Researcher: The target is twitching motility protein PilT, from Bacillota.

Target sequence: MIQAVIGLKGSGKTKRMIDMANDALKVEHGNIVFIDDDKRYMYDLRHEIRFVDITEYIAKEDRSVETFLAFVGGMLATDYDVTLICVDAFRRLVNTDWADMEELFNRLSTLSEAHNCTFLLSLSADPADLPEFITKYAI

Starting minibinder: QDPYEALGKLIYLLDDMKHAKQSGKISPAELKKLRKEFVEMANKALKKIKSSKKLSKKEKRRLKRIIIRLFKVILKLIQ

Predicted starting complex, target first:
Amino acid sequence: MIQAVIGLKGSGKTKRMIDMANDALKVEHGNIVFIDDDKRYMYDLRHEIRFVDITEYIAKEDRSVETFLAFVGGMLATDYDVTLICVDAFRRLVNTDWADMEELFNRLSTLSEAHNCTFLLSLSADPADLPEFITKYAI
Amino acid sequence: QDPYEALGKLIYLLDDMKHAKQSGKISPAELKKLRKEFVEMANKALKKIKSSKKLSKKEKRRLKRIIIRLFKVILKLIQ
């Protein structure tokens, strides 16, 4: 399934994402991956959670829907034990306009079902400004 | 087969190597073997990108640029 933590910058989304990832260790039978562009958050994660700094592999100018999907798709194709992928700063990592997001969410849903993996996404936005195809995933 | 799928596998392999090195659980011989595997996979991916009839010129440049960056990352890991 897809779950989205939505809020404005400074609303505590990253802390909520970290808390949810750490709490998920109690119930997840698989591996948990936390993807971010800021290494400082690694220190707040339980050591069992795999932290991935995407800026080491994909430069800002090369980020797109396709390179993001390649990244998470390659992870899921290689590691069958991953059951939760947390993506902090999702909009920065995908680098696309909200208008292109419906196809992205549909393709993520397909990956989630195919690999039995939950995507937990952090979205910097006012929920009142977002279309239903995004807000339906809000938690 | 797919150049994007090949890219994703390369990135995950490189991230595995980084994790294994940071944990101290990988021998120099094992790290060398993984580096060889990365180079073989990367060269296959570059061939697929070059020969692709489905990728635009812009996409080919982007994918090649990413793979070149991954070579730079692996060089830092083996130091």

Modeller: All the structures and binding outcomes here come from computation, and none is measured.

Researcher: What does E5L do in the binder's first helix?

Modeller: It is predicted to strengthen binding and becomes the baseline. Binder Glu5 has no stable contact, whereas leucine grazes the target's Gly73, Gly74 and Ala77. That nonpolar patch probably suits a hydrophobic neighbour better than a charged one.

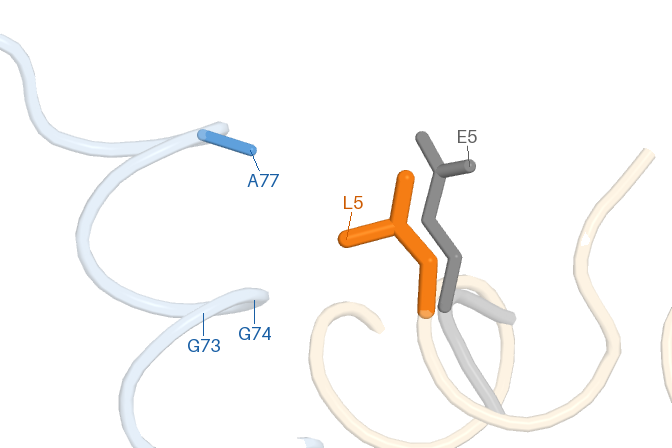
E5L beside target Gly73, Gly74 and Ala77, with the old side chain gray, the new one orange and target residues blue. These views use one predicted model apiece and draw its polar contacts as dashes; some don't hold up in repeat predictions, and the text doesn't count them.

Researcher: And D16S, further along that helix?

Modeller: This variant scores above the baseline and is kept. A salt bridge to target Arg50 becomes a hydrogen bond. Binder Asp15 already pairs with that arginine, so a neutral serine may avoid crowding negative charges together.

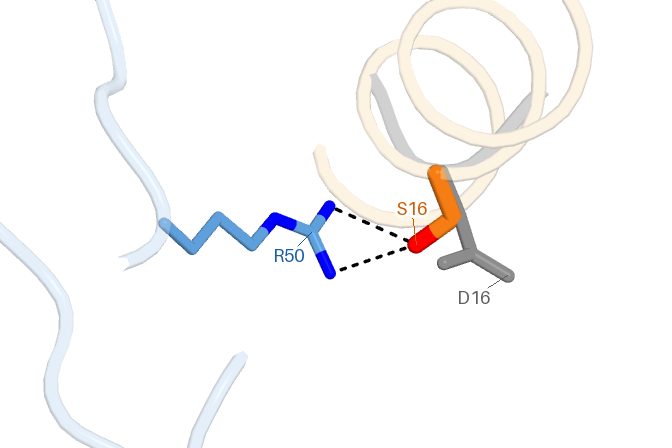
D16S with target Arg50.

Researcher: What about H19Y, also in the first helix?

Modeller: Predicted binding is about the same, so histidine stays. Tyrosine rests against target Arg50, where histidine has no lasting contact, but the added contact brings no clear benefit.

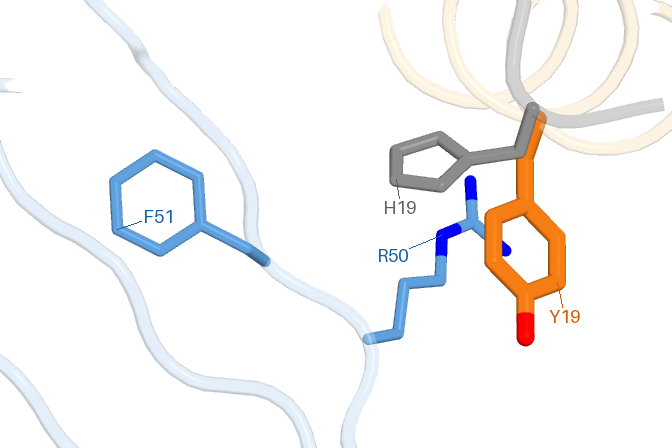
H19Y with target Arg50 and Phe51.

Researcher: How does K9E/Y12I/R69A fare, spanning the first and third helices?

Modeller: It is expected to be a far weaker binder and is dropped. Binder Ile12 touches target Phe71 and Met75 but cannot make tyrosine's hydrogen bonds to Arg50 and Asp79. Binder Ala69 loses arginine's bonds to the target backbone at Thr55 and Glu56, and the new glutamate only brushes the surface around Thr78. The lost hydrogen bonds are a plausible cause, though no swap is isolated.

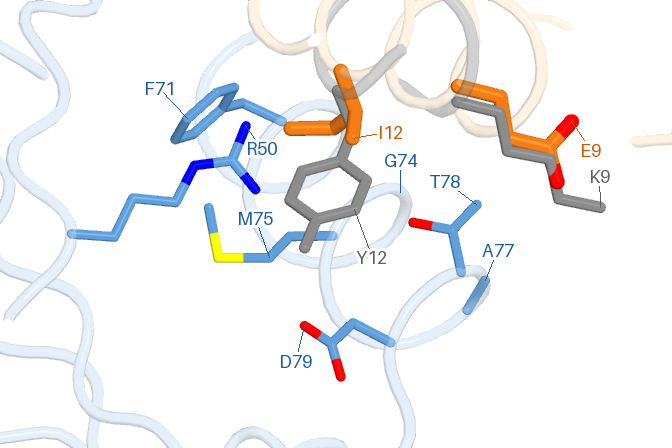
Y12I and K9E with target Arg50, Phe71, Met75, Thr78 and Asp79.

Researcher: And K9E/Y12M/D15W, all in the first helix?

Modeller: It scores far below the baseline, which stands. Binder Glu9 still meets target Thr78, but methionine keeps only tyrosine's contact with target Met75. Tryptophan lies against target Arg50, Val52 and Tyr57, without aspartate's salt bridge to Arg50 or hydrogen bond to Tyr57. Binder Ser16 loses its hydrogen bond too. Nonpolar bulk seems a poor substitute for this polar network.

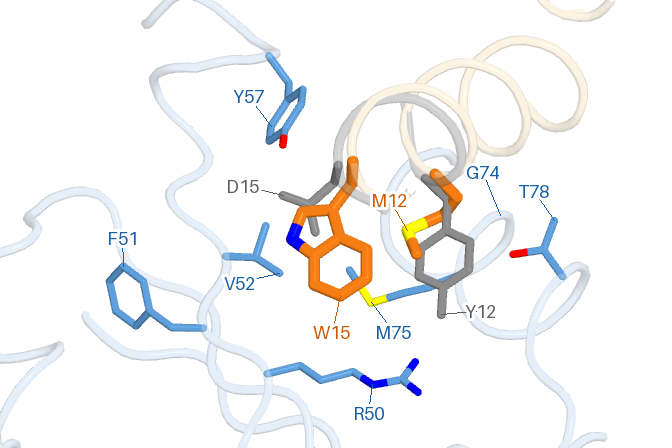
Y12M and D15W with target Arg50, Val52, Tyr57 and Met75.

Researcher: What happens with Y4P/Y12L/S16A in the same helix?

Modeller: The combination is predicted to weaken binding greatly and is set aside. Proline keeps contact with target Ala70 but not Glu66. Leucine and alanine lack the hydroxyls that bond to target Arg50 and, in tyrosine's case, Asp79. Binder Leu5 settles closer against target Gly73 and Gly74, apparently without making up for those losses.

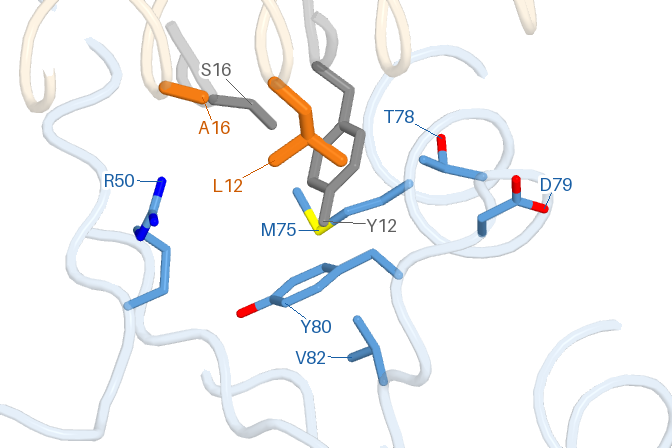
Y12L and S16A with target Arg50, Met75 and Asp79.

Researcher: What about S23R/K50A/L63M, one swap in each helix?

Modeller: This is expected to be a stronger binder, and all three swaps carry forward. Binder Arg23 reaches the backbone of target His47 with a hydrogen bond, where serine has no partner, and binder Tyr12 gains contact with target Phe71. Neither Ala50 nor Met63 of the binder steadily touches the target. Arginine's reach is the most visible explanation, but the credit belongs to the set.

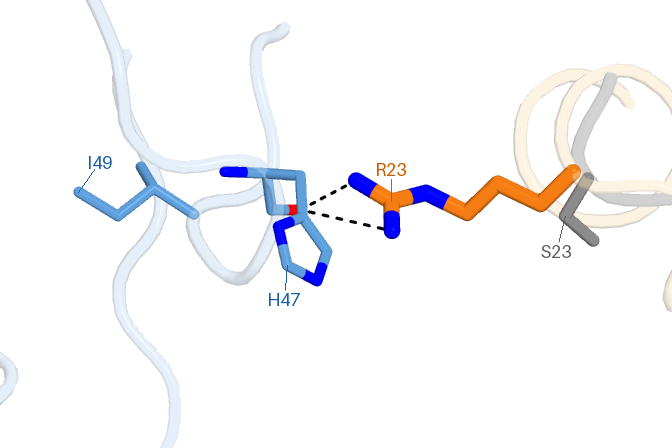
S23R with target His47 and Ile49.

Researcher: And Y4M, near the start of the first helix?

Modeller: It scores below the baseline, so tyrosine remains. Both side chains lie against target Glu66 and Ala70, but binder Lys9 loses contact with target Thr78, and binder Tyr12 trades target Phe71 for Thr78. The aromatic ring may help seat the helix.

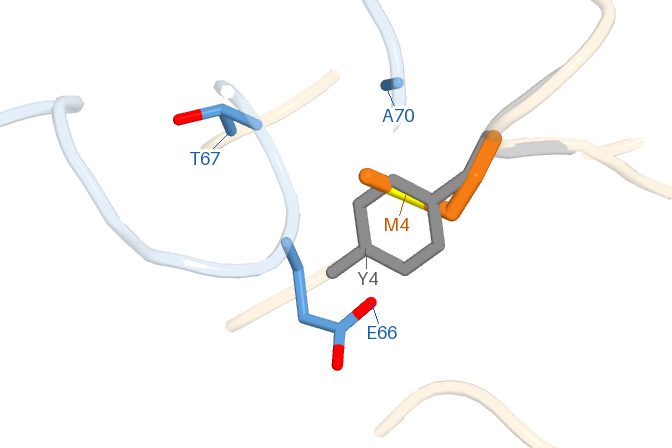
Y4M with target Glu66, Thr67 and Ala70.

Researcher: How about G8N/R65I/L70Y, in the first and third helices?

Modeller: It is predicted to weaken binding sharply and is discarded. No reliable bound arrangement emerges, so the new contacts are unknown. In the baseline, binder Gly8 sits just against target Ala70, Phe71 and Gly74, where asparagine might not fit. Disturbing binder Arg65's salt bridge to target Asp62, or binder Leu70's contact with target Tyr57, could also matter.

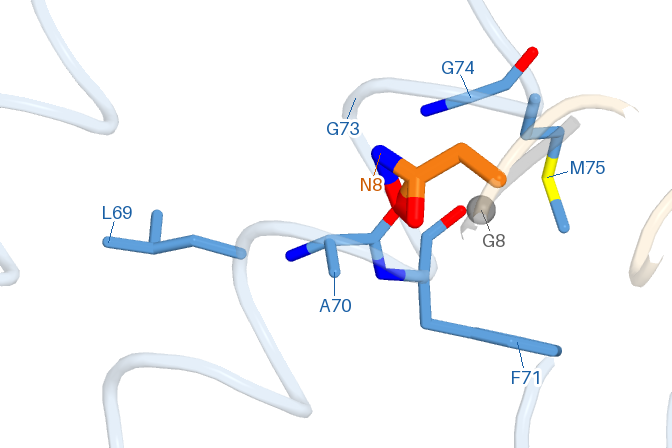
G8N with target Ala70, Phe71 and Gly74.

Researcher: What does Y4R do?

Modeller: It is expected to be a weaker binder and is not kept. Arginine retains tyrosine's contacts and adds a salt bridge to target Glu66, but approaches the target's positive Arg107. Binder Lys9 and Tyr12 also shift contacts as they do with methionine, so losing the ring may matter more than the charge.

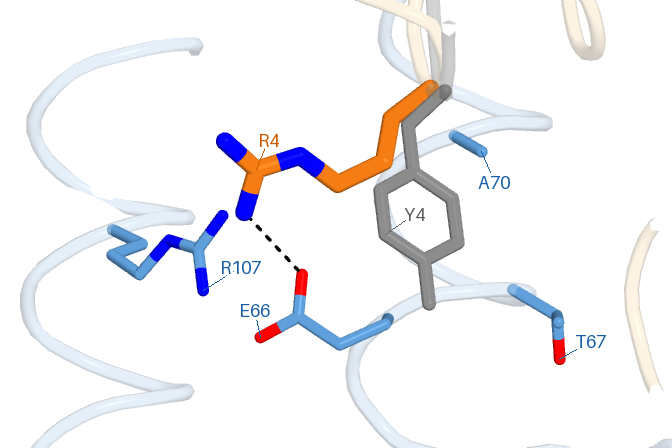
Y4R with target Glu66, Ala70 and Arg107.

Researcher: And I11F/I66R, in the first and third helices?

Modeller: The pair scores far below the baseline, and both isoleucines stay. Phenylalanine meets the same target residues, Tyr57, Ile58 and Phe71. Arginine adds a salt bridge to target Asp62 and hydrogen bonds to its backbone and to Thr67, while binder Arg69 loses its bond to target Thr55. Extra bulk or charge may fit poorly here, but the contacts alone don't explain so large a drop.

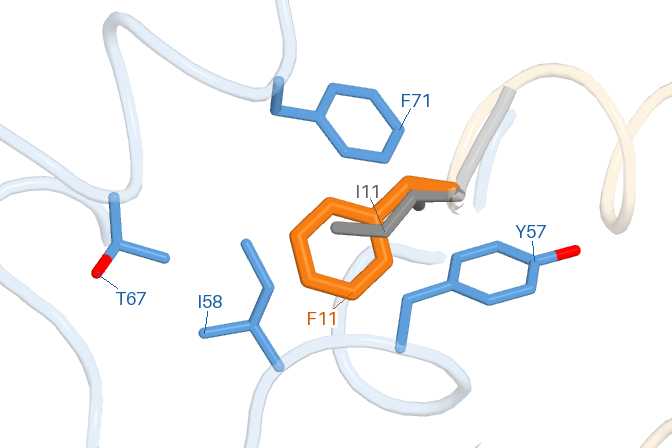
I11F with target Tyr57, Ile58, Thr67 and Phe71.

Researcher: What comes of H19Y/R69I?

Modeller: It is predicted to strengthen binding and becomes the baseline. Tyrosine leans on target Arg50, as histidine does by this stage. Isoleucine gives up arginine's backbone hydrogen bonds but stays against target Tyr57. Nearby, binder Arg62 gains a salt bridge to target Asp62 and a bond to the backbone of Glu61, and binder Ile66 reaches target Ile58. The third helix may sit better, though H19Y's neutral result on an earlier baseline doesn't rule out a contribution here.

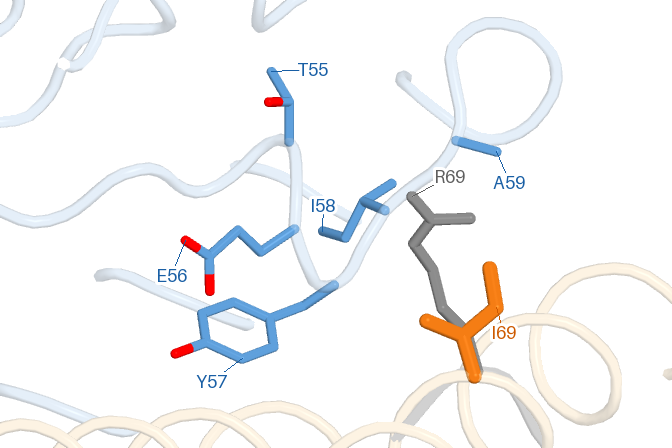
R69I with target Thr55, Glu56, Tyr57, Ile58 and Ala59.

Researcher: What about K58F in the third helix?

Modeller: It scores about level with the baseline and is not adopted. Neither side chain holds a target contact, and a new hydrogen bond from binder Arg62 to target Ser64 makes no evident difference.

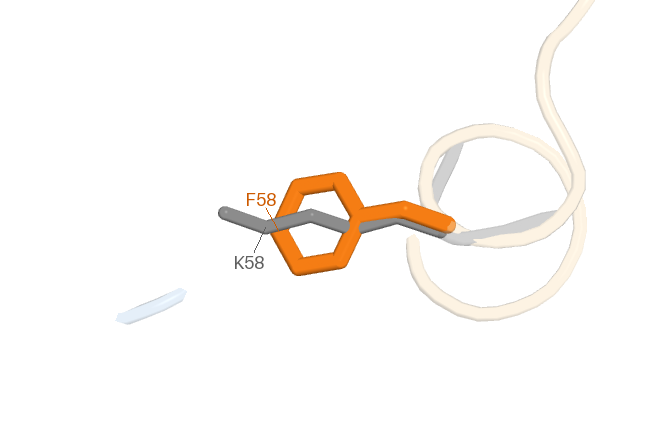
K58F, with no target residue near enough to draw.

Researcher: And N43F/K64V, in the second and third helices?

Modeller: Expected binding hardly changes, so the baseline stays. Neither position engages the target before or after, which probably explains it, although binder Arg62 loses its bond to target Glu61.

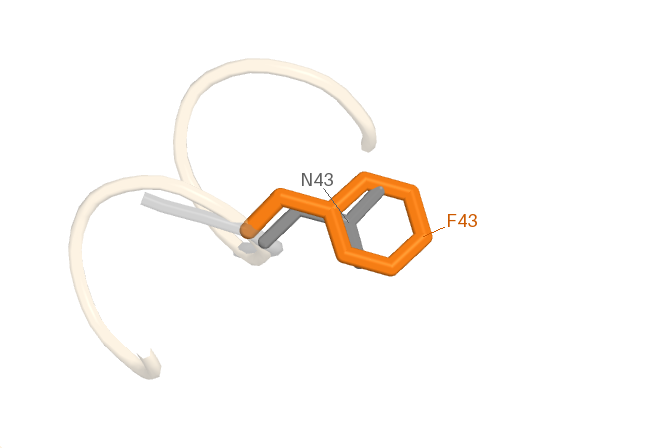
N43F, with no target residue within drawing range.

Researcher: How does Y12F/I66L/V73P fare?

Modeller: It is expected to be a much weaker binder and is dropped. Phenylalanine preserves the ring's packing but lacks the hydroxyl that bonds to target Arg50 and Asp79. In the third helix, leucine loses target Ile58 and Thr67, while proline loses valine's contact with target Tyr57 and may distort the helix. Any of these could contribute.

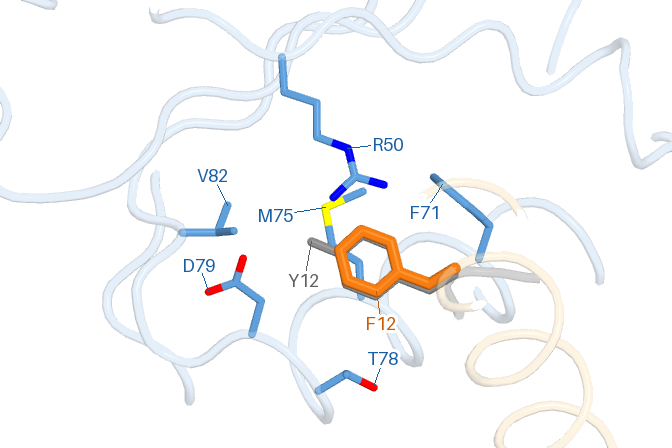
Y12F with target Arg50, Phe71, Met75, Thr78 and Asp79.

Researcher: What about S27T/K47R, in a loop and the second helix?

Modeller: Predicted binding is essentially unchanged, and neither swap is kept. Both are conservative changes at positions with no stable target contact before or after.

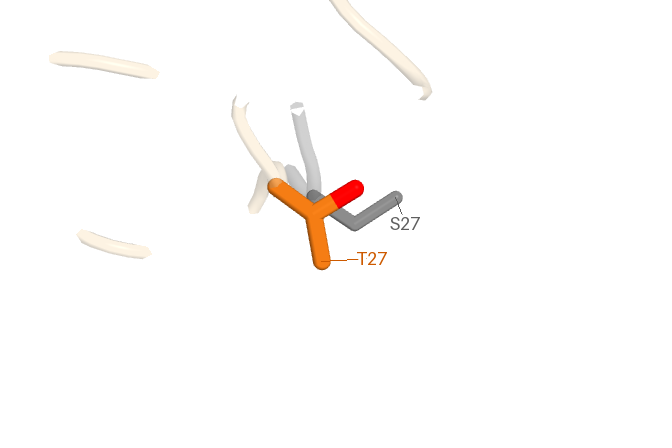
S27T, with no target residue close enough to show.

Researcher: And I66N in the third helix?

Modeller: It scores far below the baseline, so isoleucine stays. Asparagine bonds to the backbone of target Tyr57 but gives up packing against Ile58, Asp62 and Thr67. Binder Ile69 and Val73 also lose target Tyr57, suggesting that Ile66 anchors this part of the binder's helix.

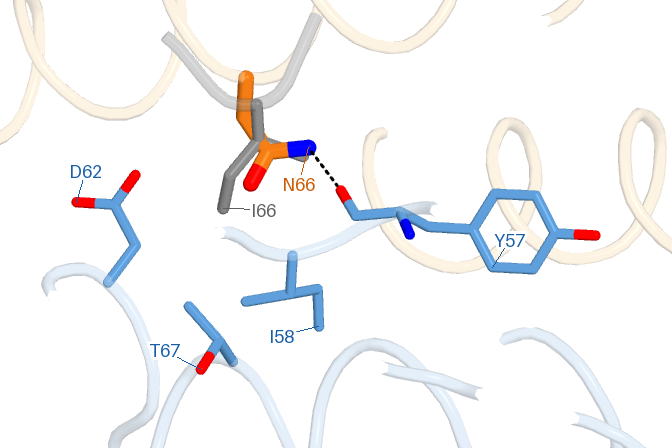
I66N with target Tyr57, Ile58, Asp62 and Thr67.

Researcher: Which design comes out best overall?

Modeller: The one carrying E5L/D16S/H19Y/S23R/K50A/L63M/R69I. It is expected to be a far stronger binder than the start, with a confidently modelled interface.

Final sequence: QDPYLALGKLIYLLDSMKYAKQRGKISPAELKKLRKEFVEMANKALKKIASSKKLSKKEKRRMKRIIIILFKVILKLIQ

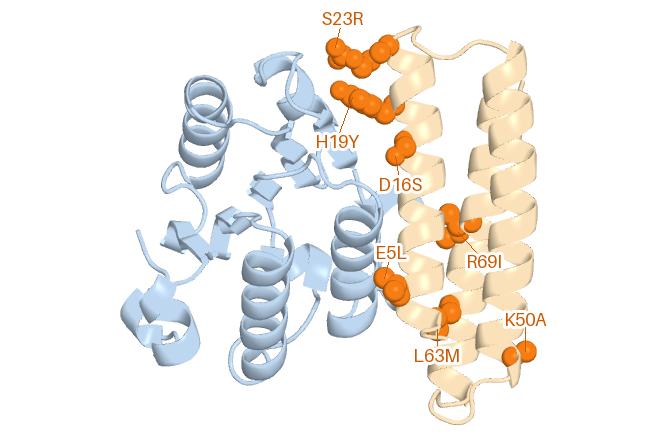
The final complex, with the target pale blue, the binder pale orange and side chains that differ from the start as orange spheres.

Researcher: What does this target want from a binder?

Modeller: The predictions favor a polar network around target Arg50. On the binder, that means Tyr12, whose hydroxyl also reaches target Asp79, an acidic Asp15 and a small, neutral Ser16. Every variant replacing Tyr12 scores far lower, though each carries other swaps. Binder Tyr19 and Arg23 extend this end of the interface.

They also favor a hydrophobic face over target Tyr57 and Ile58, built from binder Ile11, Leu14, Ile66, Ile69, Leu70 and Val73, with the clearest evidence for Ile66. Around it, binder Arg62 and Arg65 pair with target Asp62, and binder Lys18 with target Glu56. Early in the binder's first helix, aromatic Tyr4 and nonpolar Leu5 are preferred, and position 8 may need to stay small.

The predictions argue against trading hydrophobic packing for a polar bond, stripping hydrogen bonds from target Arg50 and, less directly, putting proline in the contacting helices. Swaps confined to positions off the interface leave predicted binding about where it is.